The starting design is a nanobody modelled against matrix metalloproteinase-19 from Schizaphis graminum. It rests its framework along a target strand, with CDR2 beside a pair of arginines and CDR3 over a largely hydrophobic patch.

Target sequence: MDYGFPHFVNKVDAVMIHGIPQITYLFSGEYFWVYDDQHKLLLQRHRSIKEHFKGVKTPIDDVLTWKSGDTYFFTGNQYWKFNHKHNTTENGYPKNAAEFLLGCNP

Starting nanobody: QVQLVESGGGLVQPGGSLRLSCAASGFTLRYYDVNWYRQVPGQGLEWVTSITDKGVTEYADSVKGRFTVSRDNPKSTVSLQMNSLKPEDTGVYYCMAINVSGILTIHWGQGTQVTVSS

Numbering is sequential along each chain, with no antibody scheme, and mutations always belong to the binder. Binder Y37, L45 and W108 surround target L41, while binder D33 and D53 pair with target R47, and binder E58 with target R45. All structures and binding effects here come from computational prediction, not measurement.

## Variant 1

Q: Binder D53 forms a salt bridge with target R47, which binder T52 grazes. Binder M96 rests against target L43, with binder I106 just in reach. What does T52Y/D53W/M96W/I106D do?

A: It is predicted to destabilize the complex severely, and no reliable pose emerges. Losing a salt bridge while putting bulk and charge beside a leucine could explain this.

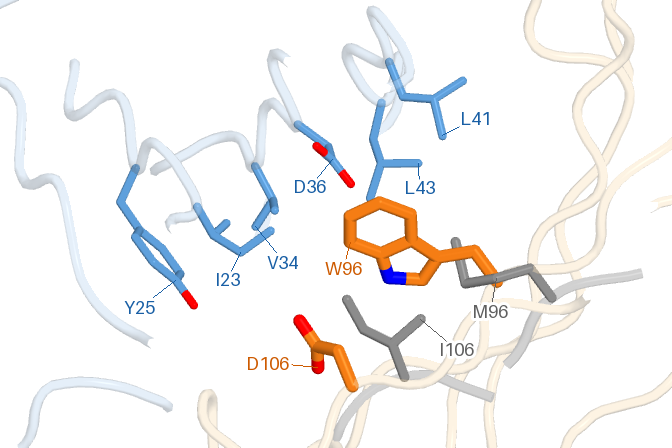
M96W/I106D is shown near target I23, L41 and L43, with old side chains gray, new ones orange and target residues blue. The close-ups each come from a single predicted structure, whose polar contacts are dashed; some don't hold up in repeat predictions, and the text doesn't count them.

## Variant 2

Q: Binder D33 hydrogen-bonds to target Q44 and pairs with target R47, while binder I103 skims target H84 and K85. How does D33T/I103E fare?

A: Binding is predicted to improve, so this becomes the parent, the design that further mutations build on. Binder T33 hydrogen-bonds to target Q44 and R47, binder E103 to target H18, and the binder's G102 backbone to target N87. The added polar contacts probably help, though neither mutation is tested alone.

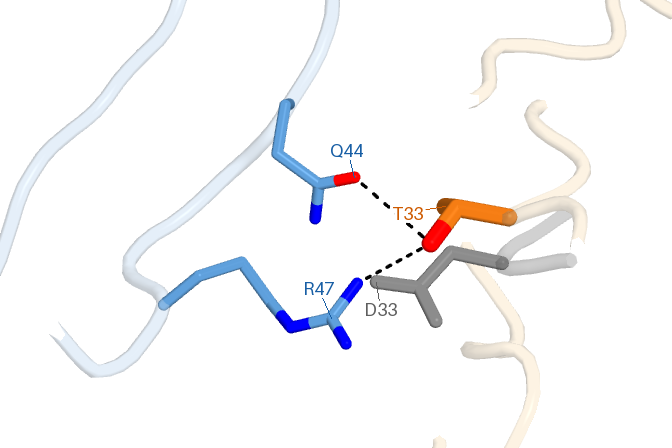
D33T is shown beside target Q44 and R47.

## Variant 3

Q: Binder T52 has no steady partner, M96 leans on target L43, S101 brushes target H52 and N87, and E103 bonds to target H18. What follows from T52W/M96D/S101Q/E103N?

A: A large predicted impairment of binding. The pose shifts: binder W52 meets target H46 and R47, and CDR3 gains backbone hydrogen bonds with target Y25, but binder E58 loses its salt bridge. Binder D96 hardly reaches target L43, and a charge likely suits that greasy spot poorly.

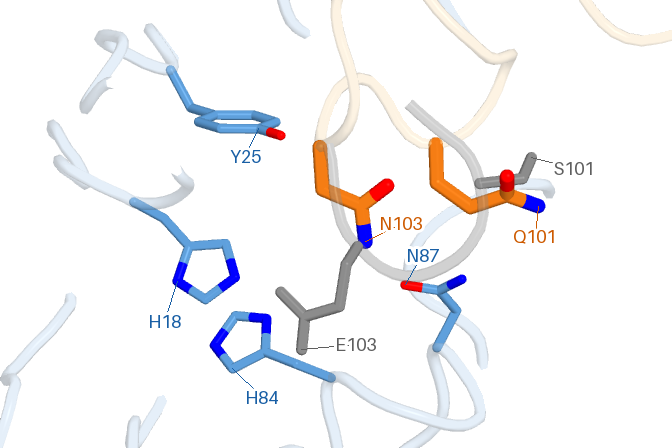
E103N/S101Q is shown near target H18, Y25 and N87, with the old binder overlaid on the new pose.

## Variant 4

Q: Binder N35 hydrogen-bonds to the backbone of target L43, and binder S101 lightly touches target H52 and N87. What about N35V/S101E?

A: The pair is predicted to destabilize the complex greatly. Binder E101 bonds to target H52, but other CDR3 contacts disappear. Valine's side chain cannot replace asparagine's hydrogen bond to the strand, a plausible cost.

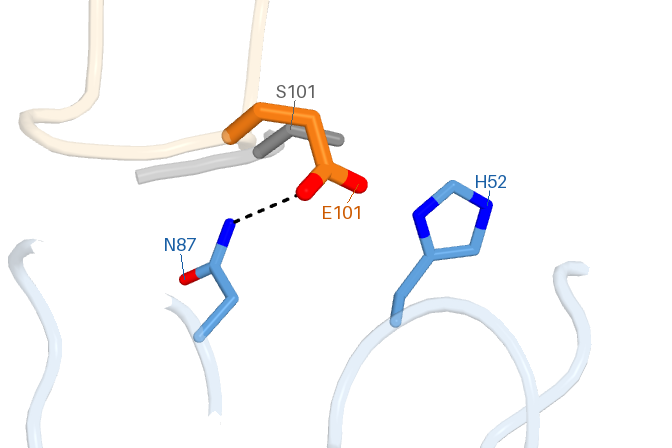
S101E is shown with target H52 and N87.

## Variant 5

Q: Binder Y31 makes no lasting contact, while L104 lies against target I20 and I23. Does Y31I/L104Y matter?

A: Predicted binding is essentially unchanged, and the parent stays. Binder Y104 covers target H18, G19 and I23 and bonds to the backbone of target P21. CDR3 also gains backbone hydrogen bonds, but loses some packing and the bond from binder E103 to target H18, so the changes may cancel.

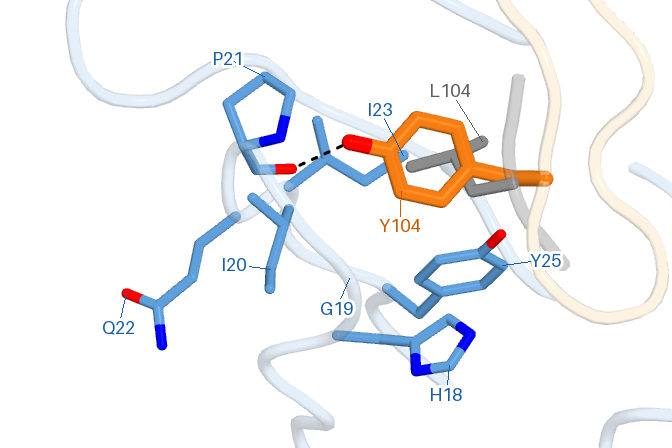
L104Y is shown among target H18, G19, I20, P21 and I23.

## Variant 6

Q: Binder D53 pairs with target R47, and binder E103 bonds to target H18. What happens with D53N/E103I?

A: It is predicted to impair binding. Binder N53 holds target R47 by a hydrogen bond only, and binder I103 finds no steady partner. Either lost carboxylate could be responsible.

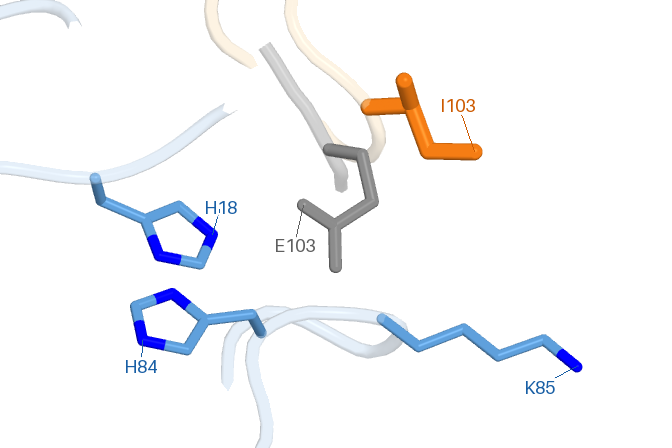
E103I is shown near target H18, H84 and K85.

## Variant 7

Q: Binder T33 bonds to target Q44 and R47, V100 nestles against target F32, Q44 and H52, S101 grazes target H52 and N87, and E103 bonds to target H18. Where does T33D/V100L/S101N/E103R lead?

A: The complex is predicted to be much less stable. Binder D33 regains its salt bridge and L100 still meets target F32 and Q44, but binder R103 abandons target H18. A larger side chain and a reversed charge may together unsettle CDR3.

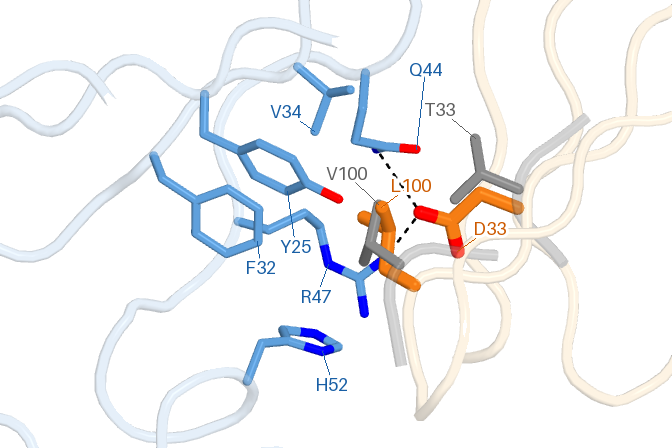
V100L/T33D is shown with target F32, Q44, R47 and H52.

## Variant 8

Q: Binder D53 and E58 pair with target R47 and R45, respectively. Binder K54 lacks a steady partner, and S101 skims target H52 and N87. How does D53N/K54T/E58G/S101E compare?

A: It is predicted to impair binding sharply. Both salt bridges vanish, and hydrogen bonds from binder N53 to target R47 and binder E101 to target H52 apparently cannot compensate.

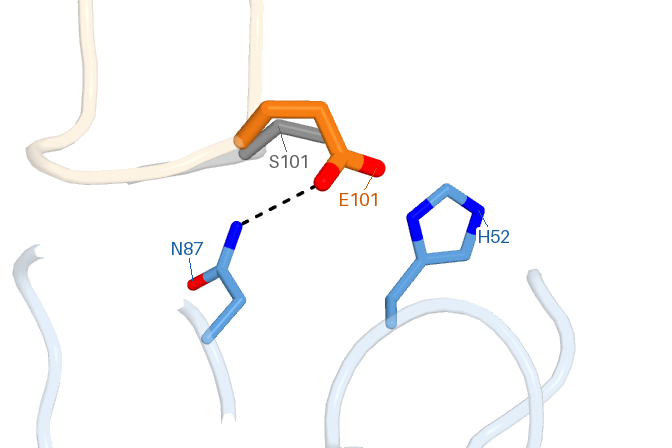
S101E is shown beside target H52 and N87.

## Variant 9

Q: Binder I98 contacts target V34 and L43, V100 contacts target F32, Q44 and H52, E103 bonds to target H18, and T52 is unengaged. What does T52F/I98R/V100A/E103D bring?

A: Strong predicted destabilization, with no dependable placement of the nanobody. Pushing arginine into a hydrophobic patch while shrinking the nearby valine is a likely cause.

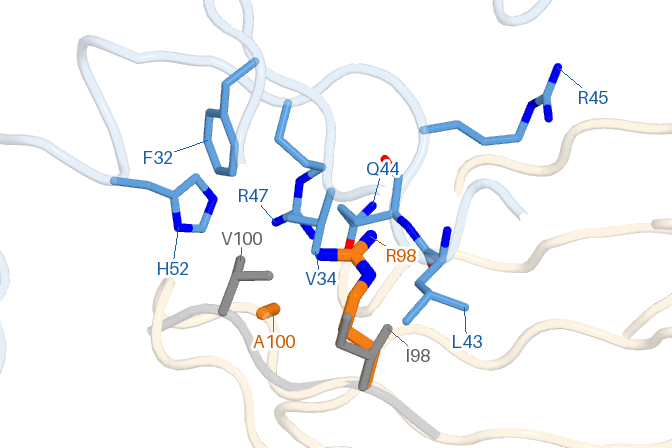
I98R/V100A is shown near target F32, V34 and L43, with the variant overlaid on the parent's pose.

## Variant 10

Q: Binder Y31, Y32 and T52 have no steady contacts, and L104 sits against target I20 and I23. What comes of Y31I/Y32F/T52I/L104Y?

A: This set is predicted to stabilize the complex and becomes the parent. Binder Y104 repeats its contacts from variant 5, and binder I52 lies against target R47. Since Y31I/L104Y was neutral, the gain points to Y32F or T52I. The latter seems likelier, as isoleucine can cover arginine's aliphatic stem, whereas binder F32 finds no partner.

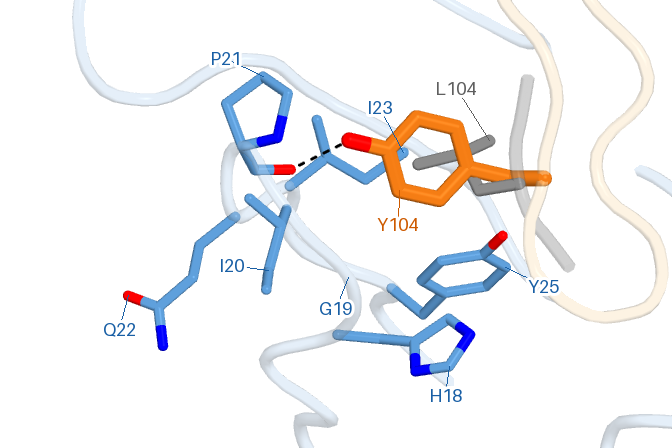
L104Y is shown with target H18, G19, P21 and I23.

## Variant 11

Q: Binder I52 touches target R47, V100 engages target Y25, F32, V34 and Q44, S101 now bonds to target H52, and Y104 spans target H18, G19, P21 and I23. What about I52M/V100L/S101T/Y104W?

A: Binding is predicted to be greatly impaired. Binder M52, L100 and W104 all make contact, yet hydrogen bonds to target Y25, H52 and P21 are lost. Extra bulk may pull CDR3 out of alignment.

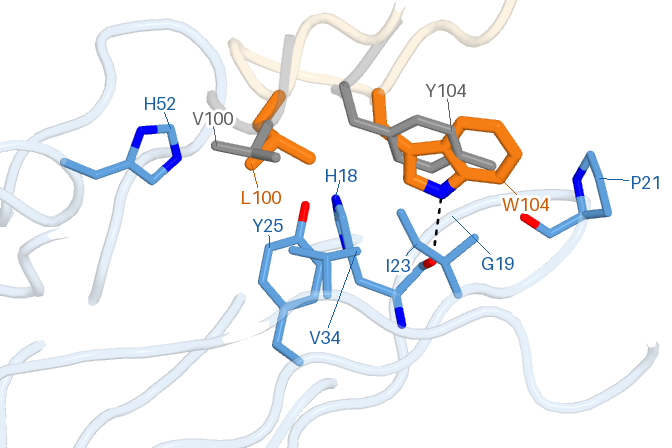
Y104W/V100L is shown near target H18, P21, Y25 and V34.

## Variant 12

Q: Binder E58 pairs with target R45, and binder S101 bonds to target H52. What effect does E58D/S101M have?

A: Predicted stability stays about level, so the parent is kept. Binder D58 preserves the salt bridge, suggesting that charge matters more than length here. Binder M101 trades a hydrogen bond for packing against target H52 and N87.

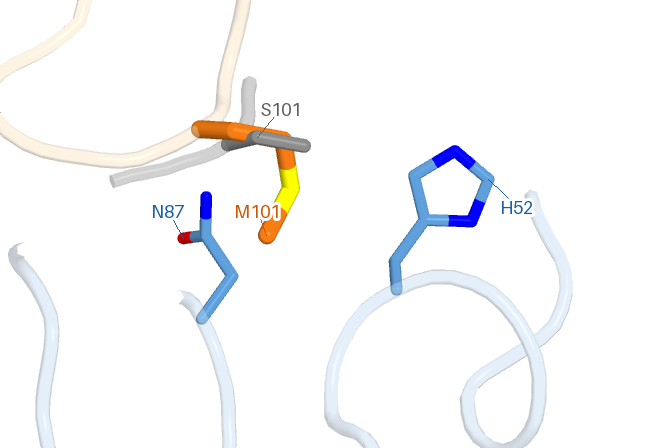
S101M is shown next to target H52 and N87.

## Variant 13

Q: Binder I52 and D53 hold target R47, I98 meets target L43, and Y104 covers the target loop around G19. How does I52V/D53W/I98M/Y104M turn out?

A: It is predicted to destabilize the complex heavily. With no trustworthy pose, contacts cannot explain why, although D53W again removes a charge partner for target R47.

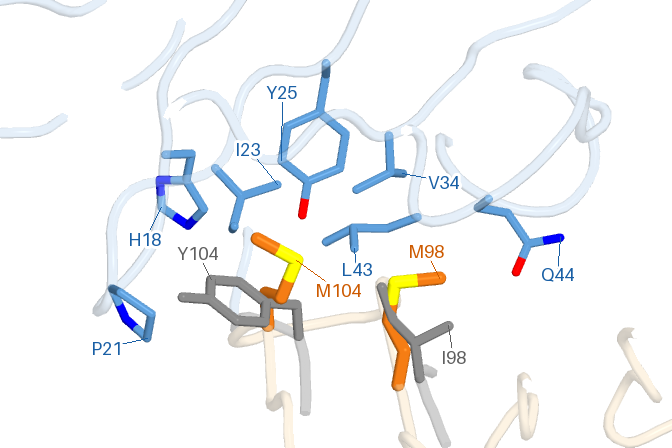
Y104M/I98M is shown with target H18, I23, V34 and L43.

## Variant 14

Q: Binder T33 bonds to target Q44, S101 bonds to target H52, E103 now only brushes target H18 and H84, and Y104 spans target H18, G19, P21 and I23. What does T33D/S101D/E103I/Y104L do?

A: These mutations are predicted to impair binding. Binder D33 pairs with target R47 and binder D101 reaches target N87, but binder L104 retains only target I23. CDR3 also loses backbone bonds to target Y25 and H18, probably outweighing the gains.

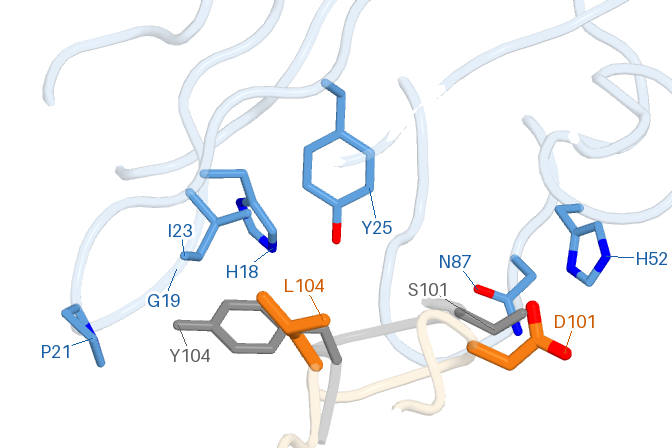
Y104L/S101D is shown near target H18, I23, H52 and N87.

## Variant 15

Q: Binder S101 hydrogen-bonds to target H52. What does S101D do alone?

A: It is predicted to improve binding and is carried forward. Aspartate keeps that bond and adds contact with target N87, a combination that glutamate, methionine and the other replacements do not show, and the likely source of the benefit. In variant 14, the accompanying mutations apparently mask it.

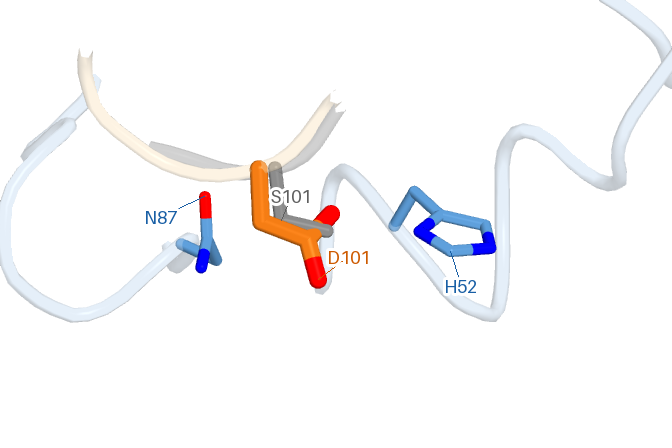
S101D is shown with target H52 and N87.

## Variant 16

Q: Binder V100 fits among target F32, V34, Q44 and H52, its backbone bonded to target Y25. How does V100M fare?

A: This single mutation is predicted to destabilize the complex severely. Methionine touches target Y25, V34 and Q44 but gives up target F32, H52 and the backbone bond. The site seems to need a compact, branched side chain.

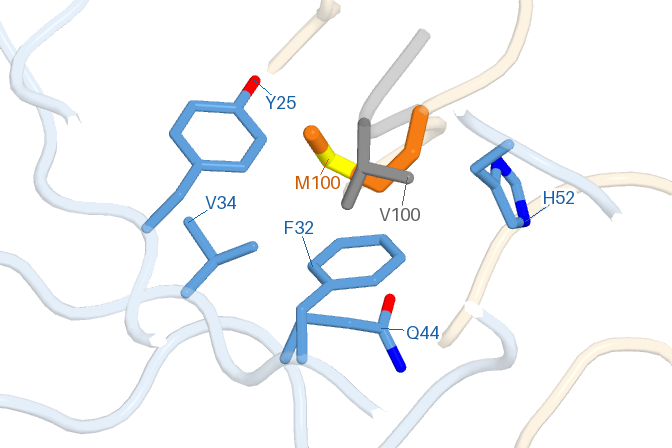
V100M is shown among target Y25, F32, V34, Q44 and H52.

## Variant 17

Q: Binder T33 bonds to target Q44, I52 leans on target R47, E103 grazes target H18 and H84, and Y104 covers the target loop around G19. What results from T33D/I52T/E103F/Y104L?

A: A large predicted loss of stability. Binder D33 pairs with target R47, but binder T52 and F103 make only glancing contact, and L104 keeps just target I23. Binder V100 loses target Y25 and V34, and the parent's salt bridge from binder K54 to target E51 breaks. As in variant 14, removing tyrosine may loosen CDR3.

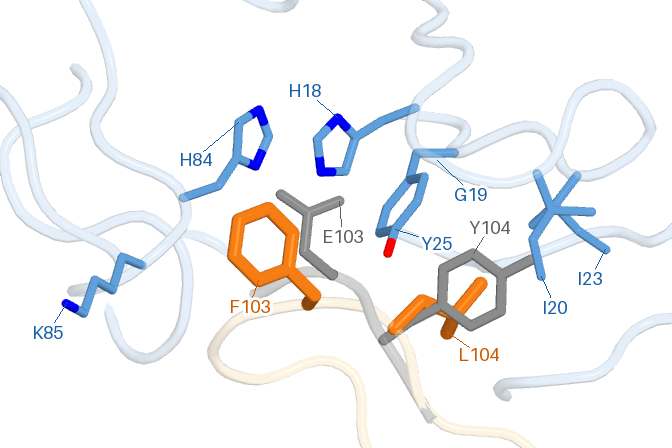
Y104L/E103F is shown near target H18, G19, I23 and H84.

## What this target wants

The best design is variant 15, carrying Y31I/Y32F/D33T/T52I/S101D/I103E/L104Y. It is predicted to bind far better than the start, with a confidently modelled interface.

Final nanobody: QVQLVESGGGLVQPGGSLRLSCAASGFTLRIFTVNWYRQVPGQGLEWVTSIIDKGVTEYADSVKGRFTVSRDNPKSTVSLQMNSLKPEDTGVYYCMAINVDGEYTIHWGQGTQVTVSS

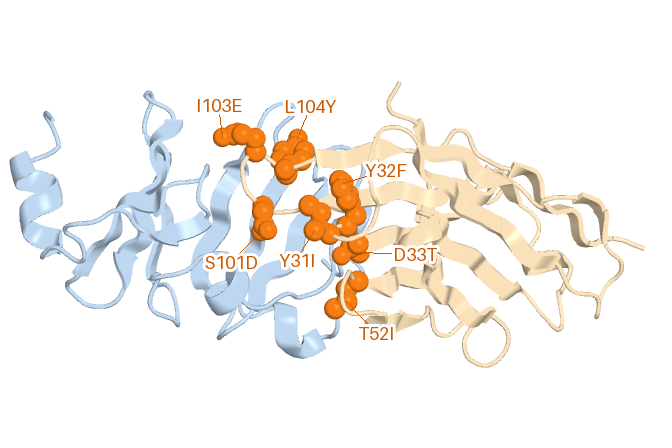
The whole final complex is shown with the target pale blue, the binder pale orange and side chains that differ from the start as orange spheres.

Along the target strand from L41 to Q44, the predictions favor hydrophobic cover combined with hydrogen bonds. Binder M96 and I98 cover target L43, while binder T33 and N35 supply polar links. Binder Y37, L45 and W108 enclose target L41, though they are never varied.

Opposite target R47 and R45, the predictions favor acids at binder positions 53 and 58, with isoleucine at 52. In CDR3 they favor valine at 100, aspartate at 101 facing target H52 and N87, and tyrosine at 104 over the target loop, supported by backbone bonds from binder V100 and G102. The evidence is clearest at binder positions 100 and 101, where single mutations isolate the effect.

The modelled outcomes argue against lengthening binder V100 and, less directly, against neutralizing the CDR2 acids, removing the hydrogen bond from binder N35, or placing charges beside target L43.